The target is the SMODS and SLOG-associating 2TM effector domain-containing protein from Gammaproteobacteria.

Target sequence: MSQSELLEKWRRMIVRLQIEHEVGARDFEKFSWKLGIPCVALSAVVSASAFSSIANSELVWPRYLAAGFSILTLVLSSLQTFLNFDSRAAAHQDAAEKLGAMAREIQEELASGKQDGSLGAVVTDLRKRLDAVLADAPTLPKSTIRRLGAGGGVPGDLARQEQDSVSV

Starting minibinder sequence: DKFLLALALIALRNSYQPIARMLDYYYRRRRHRGPSEFDEAAIEILERQMEIQQKVMEALEKELAQ

This is the structural model for those sequences.
């Protein structure tokens, strides 16, 4: 296998990995919103109830509302902190960005027409960087992996794709 | 009495950091992908809530300190 054929094989693998991490980032973003919207809504209710309780200290029921919703807010905020979906989404997005940059770099090197001798140093550097990115990358959830496999192939999700953000 | 207000203060303090982290995620996403209608709406909501929540926390701290 020539160095250029090896680089092209790696480019395709890297693009696949990039897409897996982008799908994972999107999944954790959805989970973050499912917890975050209620958390924001409850925090707003606690804020309004607590302010009303300060401003009108003779009314008893705003204090009970504030206390009740405070307990719910504490539960949701603790759950959100423990599950950490925002950080997981960011980590997957970071991995996807690094993989995308590497894929573009490989494409640029192949387009430059460099000889196999000069590609050896490029291959070694890219292998080292790919190994570092994969070592730091978070593990994809099994549900995301199943969905990608059940979709008959990742290209369908890429094609999300052919879409709206692409100006053709 | 003051216990209920302290409970509210603790709830707002504990929820502040998760909300701030969500906002930071959307700031990074905006830098990466550029603005989108969805992301801008999320940022606005989160920024507004953090502002209100900070002011209410300050008011609660003052009320509890007397």
């Amino acid at each position: 296998m020539s160095q250029s054929e090896l680089l092209e094989k790696w480019r395709r693998m890297i693009v696949r990995l990039q897409i897996e991490h982008e799908v994972g980032a999107r999944d954790f973003e959805k989970f973050s919103w499912k917890l975050g919207i209620p958390c924001v809504a409850l925090s707003a209710v606690v804020s309004a109830s607590a302010f009303s309780s300060i401003a009108n200290s003779e009314l008893v029921w705003p204090r009970y509302l504030a206390a009740g919703f405070s307990i719910l807010t504490l539960v949701l905020s603790s759950l959100q902190t423990f599950l950490n979906f925002d950080s997981r989404a960011a980590a997957h997005q970071d991995a996807a960005e690094k993989l995308g940059a590497m894929a573009r770099e490989i494409q640029e090197e192949l387009a430059s027409g460099k000889q196999d001798g000069s590609l050896g140093a490029v291959v070694t550097d890219l292998r080292k960087r790919l190994d570092a990115v994969l070592a730091d990358a978070p593990t994809l959830p099994k549900s995301t992996i199943r969905r990608l496999g059940a979709g008959g192939g990742v290209p369908g999700d890429l094609a999300r794709q052919e879409q709206d953000s692409v100006s053709v | 009495d003051k216990f209920l207000l302290a409970l509210a203060l603790i709830a707002l303090r504990n929820s502040y950091q998760p909300i701030a982290r969500m906002l930071d995620y959307y700031y990074r996403r905006r830098r990466h992908r550029g603005p989108s209608e969805f992301d801008e709406a999320a940022i606005e909501i989160l920024e507004r809530q953090m502002e209100i929540q900070q002011k209410v926390m300050e008011a609660l701290e003052k009320e509890l300190a007397q």

Every structure and binding outcome described here is a computed prediction rather than a measurement.

## Round 1

Does the R21Q/F38G variant represent an improvement in binding to the target? No, predicted binding is neither better nor worse. On the binder's first helix, Arg21 only grazes the target, whereas Gln21 hydrogen-bonds to target Gln80. On the second helix, Gly38 gives up the packing of Phe38 against target Trp33, while binder Gln49 gains a hydrogen bond to the backbone of target Val40. Gains and losses may cancel. The starting design remains the parent sequence, on which the next changes are made.

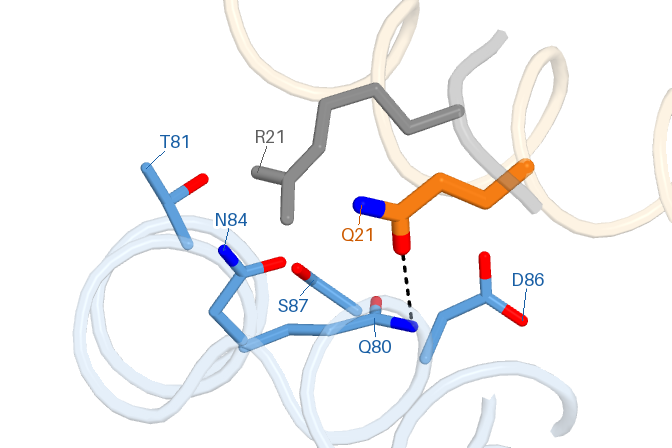
R21Q, with the old side chain in gray, the new one in orange, and target residues including Gln80, Thr81 and Asp86 in blue. In every panel, a dashed line is a polar contact in that particular model; a bond that most other predictions lack is treated as absent in the text.

## Round 2

Does the A11R variant retain less affinity than the parent sequence? Yes, it is predicted to retain far less. Binder Ala11, on the first helix, sits against target Ser70, Thr73 and Leu74. With arginine there, the binder cannot be placed reliably on the target. A long, charged side chain probably does not fit where a methyl group does, and Ala11 stays.

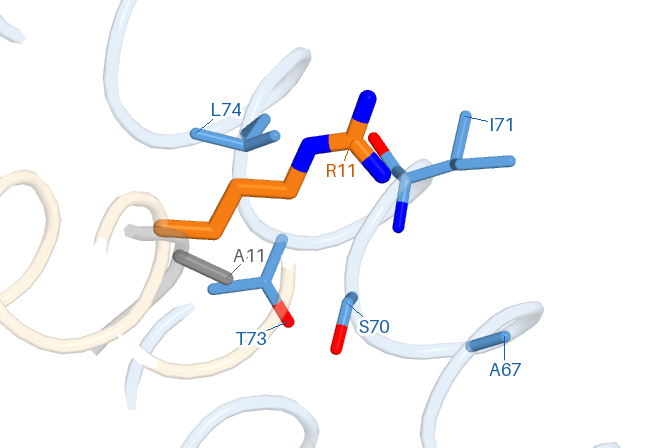
A11R, laid onto the parent's pose, beside target Ser70, Thr73 and Leu74.

## Round 3

Does P18A make the binder–target association less stable? No, the modelled association becomes more stable. Binder Pro18 rests on target Gln80, while Ala18 only brushes that residue and target Ser77. One turn away, however, binder Asn14 gains hydrogen bonds to target Ser77 and Ser78. Proline interrupts backbone hydrogen bonding within a helix, so replacing it may let the first helix settle better. P18A joins the parent sequence.

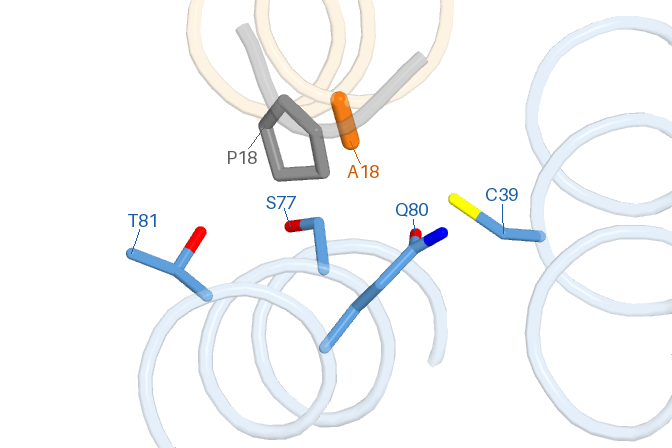
P18A beside target Ser77, Gln80 and Thr81.

## Round 4

If the R28Y variant were made, would it lose grip on the target? No, its grip is expected to tighten. Binder Arg28, late in the first helix, hardly meets target Ala90. Tyr28 lies against target Ala90 and Gln93 and hydrogen-bonds to Asp94 and the Ala90 backbone. Binder His32 also gains a hydrogen bond to target Glu97. Tyrosine seems to suit this patch by pairing a flat packing surface with a polar tip. R28Y is carried forward.

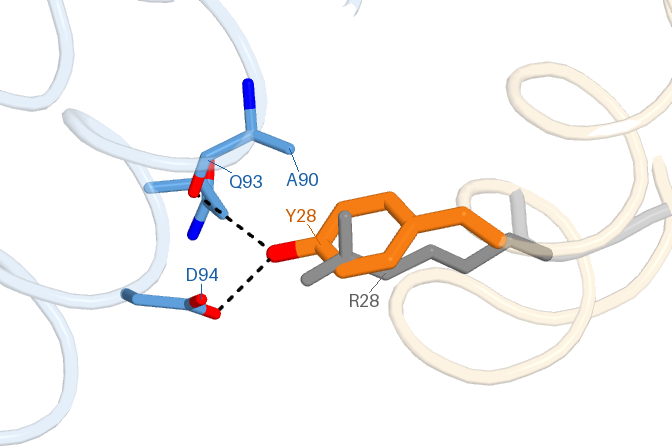
R28Y with target Ala90, Gln93 and Asp94.

## Round 5

Does M22L/Y25E improve binding? No, it is a large predicted regression. Binder Leu22 keeps methionine's contact with target Gly36 but not those with Val40 and Gln80. Binder Tyr25 hydrogen-bonds to target Glu29 and covers Glu29, Asp86, Ala89 and Ala90. Glu25 finds a hydrogen bond to target Ser32 but brings a negative charge close to Glu29 and Asp86, and binder Tyr28 loses its hold on target Ala90 and Gln93. Repulsion is a likely contributor, though the changes are not tested separately. Neither is kept.

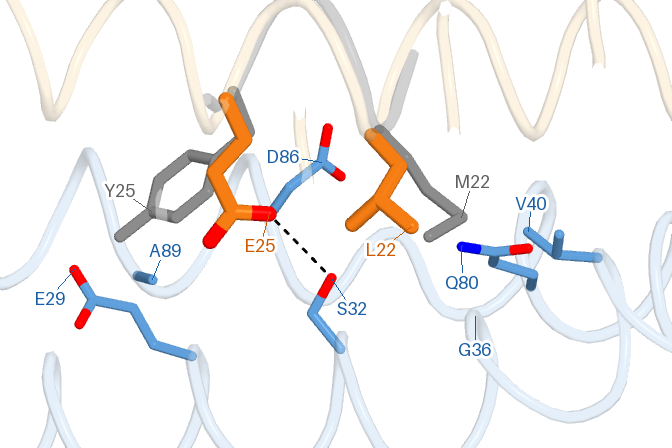
M22L/Y25E among target Glu29, Ser32, Gly36, Val40, Gln80 and Asp86.

## Round 6

Does N14H/Y28W retain less affinity than the parent sequence? Yes, its computed affinity is lower. Binder His14 still leans on target Leu74 but lacks asparagine's hydrogen bonds to Ser77 and Ser78. Binder Trp28 still covers target Ala90 and Gln93 but lacks tyrosine's bonds to Asp94 and the Ala90 backbone. Packing alone appears insufficient at one or both positions, and the pair is dropped.

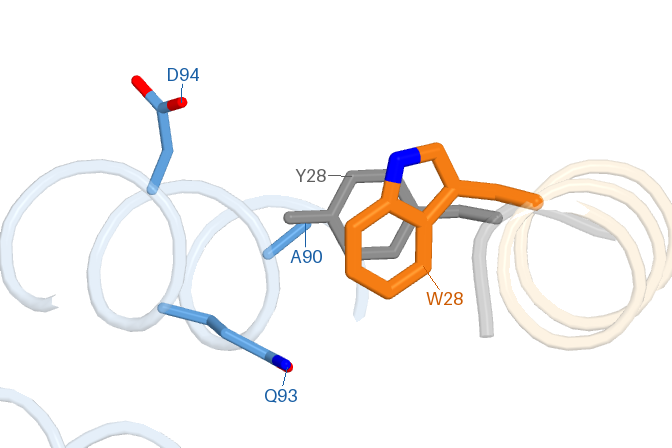
Y28W with target Ala90, Gln93 and Asp94.

## Round 7

Does Y25I/R29L make the association less stable? Yes, it is predicted to be much less stable. Of the broad contacts made by binder Tyr25, Ile25 keeps only target Asp86. Binder Leu29 touches target Glu29 but cannot form the salt bridge that Arg29 makes. Elsewhere, binder Leu4 gains target Tyr64, but binder Leu7, Asn14 and Arg21 each lose an interaction. Stripping polar partners from target Glu29 plausibly contributes. The parent sequence stands.

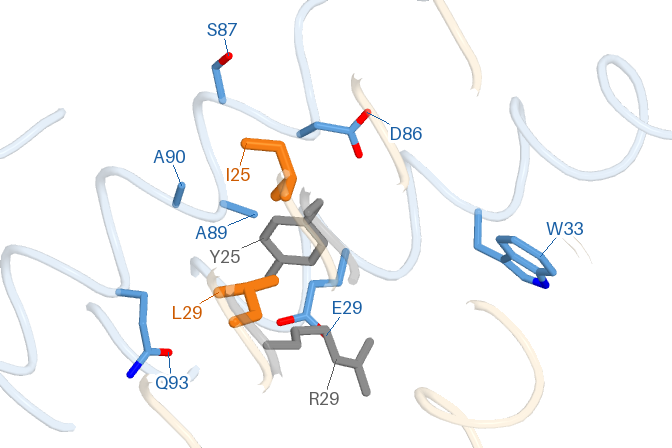
Y25I/R29L near target Glu29, Asp86, Ala89 and Ala90.

## Round 8

Would the R33H variant lose grip on the target? Yes, its modelled grip loosens. At the end of the first helix, binder Arg33 forms a salt bridge with target Glu29 and a hydrogen bond to Gln93. His33 merely skims target Gln93. Histidine is shorter and mostly uncharged, which probably explains the loss, and Arg33 stays.

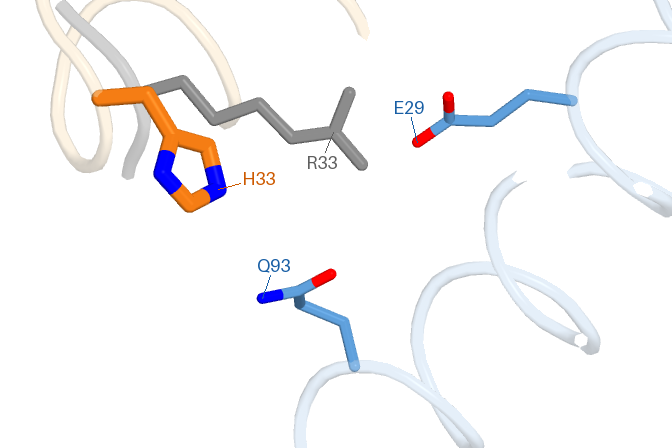
R33H with target Glu29 and Gln93.

## Round 9

Does L12A/R33V represent an improvement in binding? No, predicted binding is far worse. Binder Leu12 packs against target Val46 and Ser47, whereas Ala12 just grazes target Ser43. Binder Val33 touches target Gln93 but gives up arginine's salt bridge and hydrogen bond. The binder shifts on the target and forms some new contacts, but its Ala11 leaves target Leu74 and its Asn14 loses the bonds to target Ser77 and Ser78. Weakening distant anchors together may let the helix slide. Both changes are discarded.

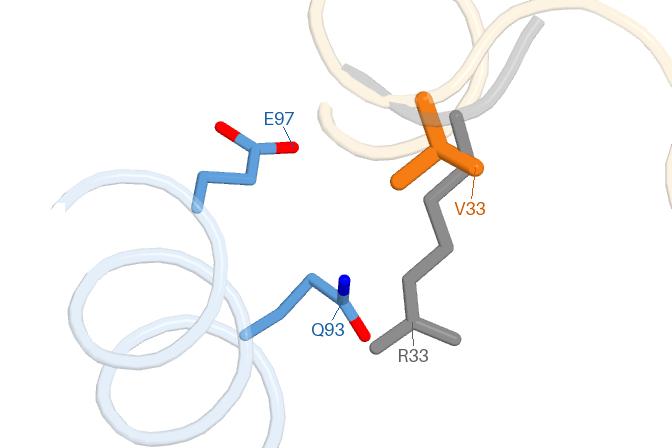
R33V near target Gln93 and Glu97, with the old binder laid onto the new pose.

## Round 10

Does I10L retain less affinity than the parent sequence? No, it is predicted to retain about the same. Binder Ile10 and Leu10 both rest against target Leu74 from the first helix, so the branching of this hydrophobic side chain seems to matter little. The parent sequence keeps Ile10.

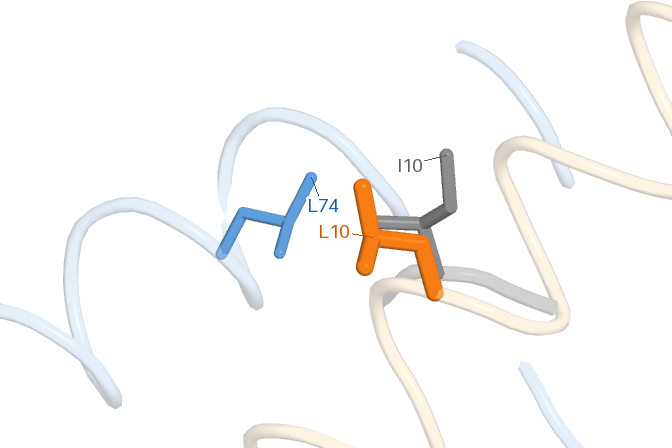
I10L beside target Leu74.

## Round 11

Does R21N/Y25L destabilize the association? Yes, computed stability falls. In the current parent, binder Arg21 packs against and hydrogen-bonds to target Thr81, while the shorter Asn21 only brushes target Asp86. Binder Leu25 keeps target Asp86 but lacks tyrosine's contacts with Glu29, Ala89 and Ala90. Binder Tyr28 also lets go of target Ala90, and binder Leu12 of target Ser47. Lost reach at either changed position could be responsible, and neither change is kept.

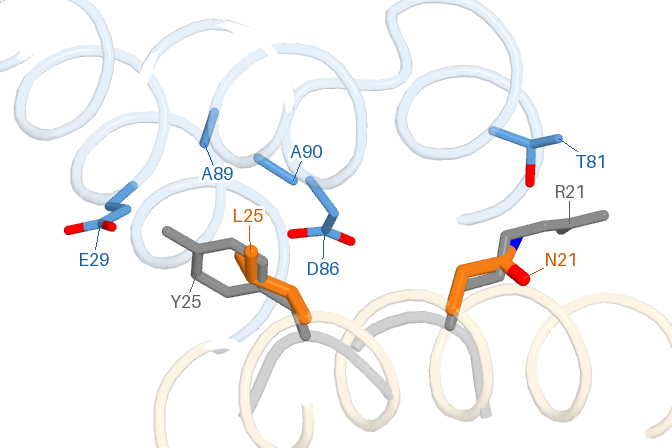
R21N/Y25L among target Glu29, Thr81, Asp86, Ala89 and Ala90.

## Round 12

If the Y25Q variant were made, would it lose grip? Yes, its grip is expected to loosen. Binder Gln25 makes only faint contact with target Asp86 and Ala90, without tyrosine's broad packing or its hydrogen bond to target Glu29. Binder Tyr28 again loses target Ala90, and binder Arg33 comes near the like-charged target Arg26. This lone change suggests that the Tyr25 ring both holds the target and helps position Tyr28. Tyr25 stays.

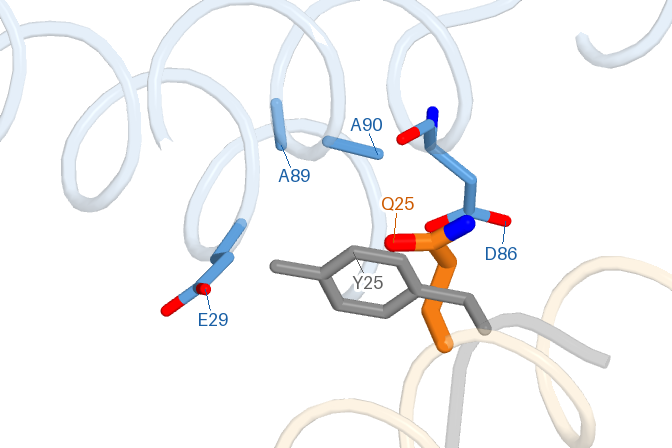
Y25Q with target Glu29, Asp86, Ala89 and Ala90.

## Round 13

Does N14S/Y28N improve binding? No, the prediction is a regression. Binder Ser14 keeps the hydrogen bond to target Ser77 but not asparagine's contacts with Ser78 and Leu74. Binder Asn28 scarcely reaches target Ala90, where tyrosine packs and bonds. Binder Tyr25 also loses target Asp86, and binder Arg33 its links to target Glu29 and Gln93. Both replacements may be too short, although their effects cannot be separated. The parent sequence is unchanged.

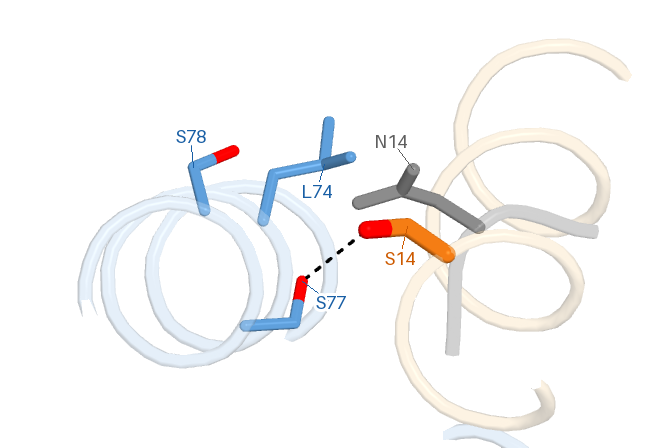
N14S beside target Leu74, Ser77 and Ser78.

## Round 14

Does L4I retain less affinity than the parent sequence? No, modelled affinity is about the same. Near the start of the first helix, binder Leu4 and Ile4 both lie against target Arg63 and Ala67. Their equal size and similar chemistry probably make them interchangeable here. The change is not adopted.

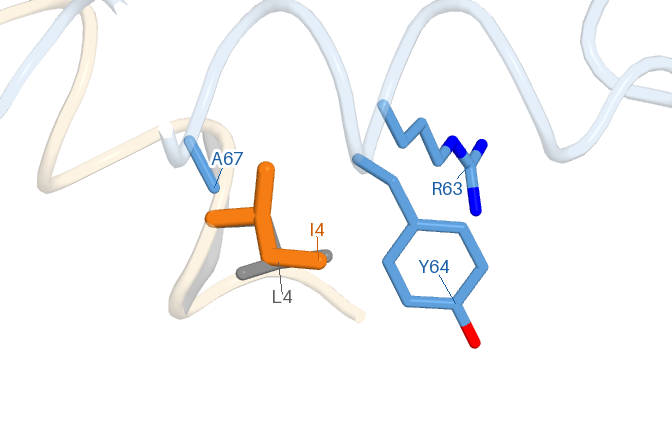
L4I with target Arg63, Tyr64 and Ala67.

## Round 15

Does L12V/A59E make the association less stable? Yes, predicted stability drops sharply. Binder Val12 trades leucine's packing against target Val46 and Ser47 for glancing contact with Ser43 and Ser47. On the second helix, binder Ala59 hardly meets target Ile54, while Glu59 rests on target Phe51. Some packing appears elsewhere, but binder Asn14 and Ser15 lose their hydrogen bonds to target Ser77, Ser78 and Ser43. As in round 9, a smaller residue at position 12 may unseat the helix, though neither round isolates it. The pair is dropped.

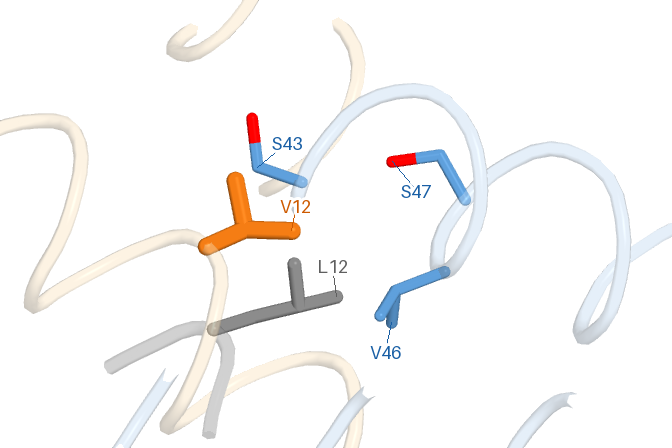
L12V beside target Ser43, Val46 and Ser47.

## Round 16

Would the I10K variant lose grip on the target? No, its computed grip stays about the same. Binder Lys10 only skims target Leu74, against which Ile10 packs. Together with I10L, this suggests a peripheral contact, where a charged tip can perhaps face the solvent. Ile10 remains in the parent sequence.

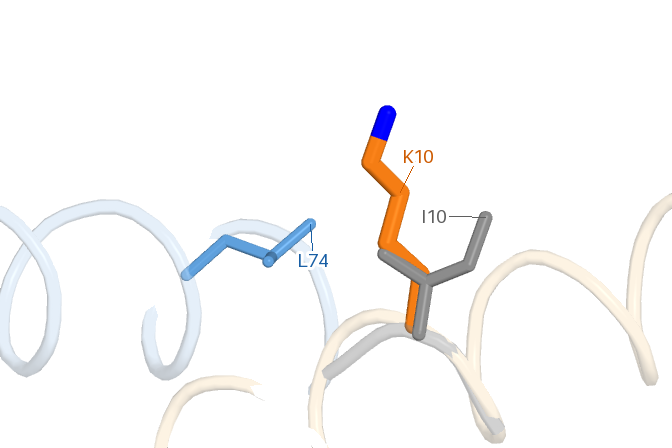
I10K beside target Leu74.

## Round 17

Does L4P/Y26Q represent an improvement in binding? Yes, a predicted improvement. Binder Pro4 keeps leucine's contact with target Arg63 but not with Ala67. Binder Gln26 only grazes target Trp33, to which Tyr26 hydrogen-bonds. Binder Met22 exchanges target Gln80 for Trp33, and binder Arg33 nears the positive target Arg26. Proline is generally tolerated better at the start of a helix than in its middle, but these contacts do not explain the gain, and neither change can be credited alone. Both join the parent sequence.

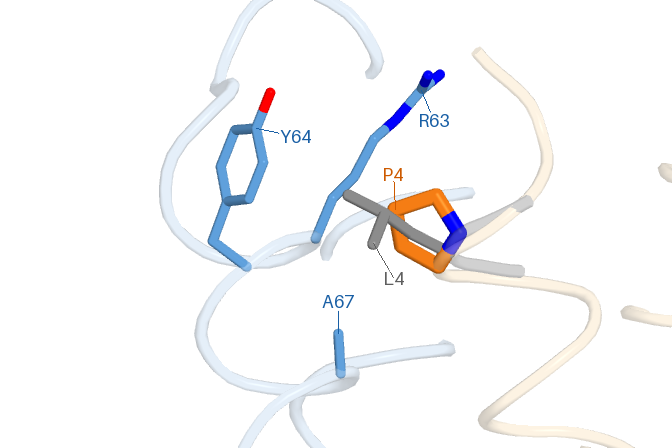
L4P with target Arg63, Tyr64 and Ala67.

## Round 18

Does A11L retain less affinity than the parent sequence? Yes, it is predicted to retain less. Binder Leu11 keeps alanine's contacts with target Ser70 and Leu74 and swaps Thr73 for Ile71. Binder Leu5 gains target Arg63, but binder Leu7 comes away from target Ala67, Ser70 and Ile71. As with arginine, the extra bulk probably crowds a close approach between the helices. Ala11 stays.

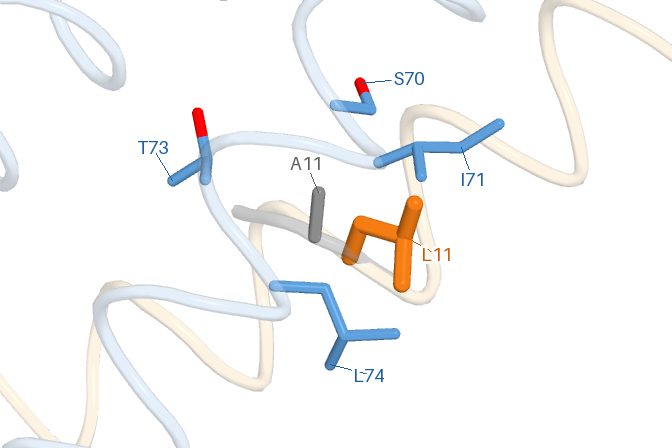
A11L among target Ser70, Ile71, Thr73 and Leu74.

## What the predictions favor

The best design carries L4P/P18A/Y26Q/R28Y. It is predicted to bind far better than the starting design, and its interface is modelled with confidence.

Final sequence: DKFPLALALIALRNSYQAIARMLDYQYYRRRHRGPSEFDEAAIEILERQMEIQQKVMEALEKELAQ

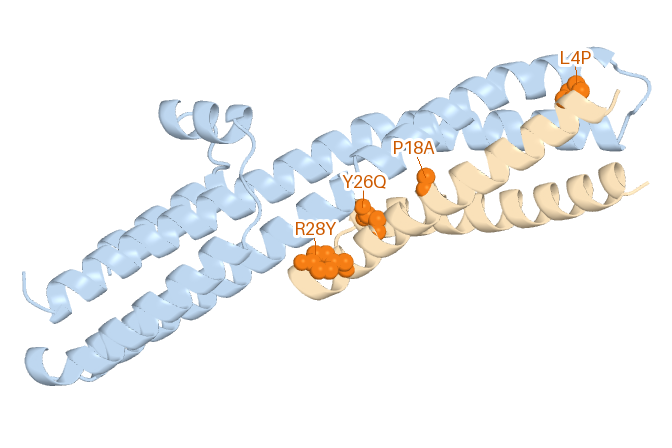
The whole final complex, with the target pale blue, the binder pale orange and the side chains that differ from the start as orange spheres.

The predictions favor a binder whose first helix carries most of the interface, with the second adding packing from target Trp33 to Ile54. Along the middle of the first helix, they favor a small Ala11, alanine over proline at position 18, and Asn14 hydrogen-bonding to target Ser77 and Ser78. A full-sized leucine at binder position 12 also appears useful, although positions 12 and 14 are only changed alongside others.

At the far end of that helix, the preference is for tyrosines and positive charge. Binder Tyr25 and Tyr28 pack around target Ala90 while hydrogen-bonding to target Glu29 and Asp94, respectively, and binder Arg29 and Arg33 pair with target Glu29. Binder positions 4 and 10 are more forgiving, and Pro4 with Gln26 is favored as a pair.

The changes to avoid, by these predictions, are added bulk at binder position 11, loss of Arg33, and replacement of Tyr25, probably most of all by an acid facing target Glu29 and Asp86. Shrinking binder Leu12 or giving up the hydrogen bonds of Asn14 and Tyr28 also looks unfavorable.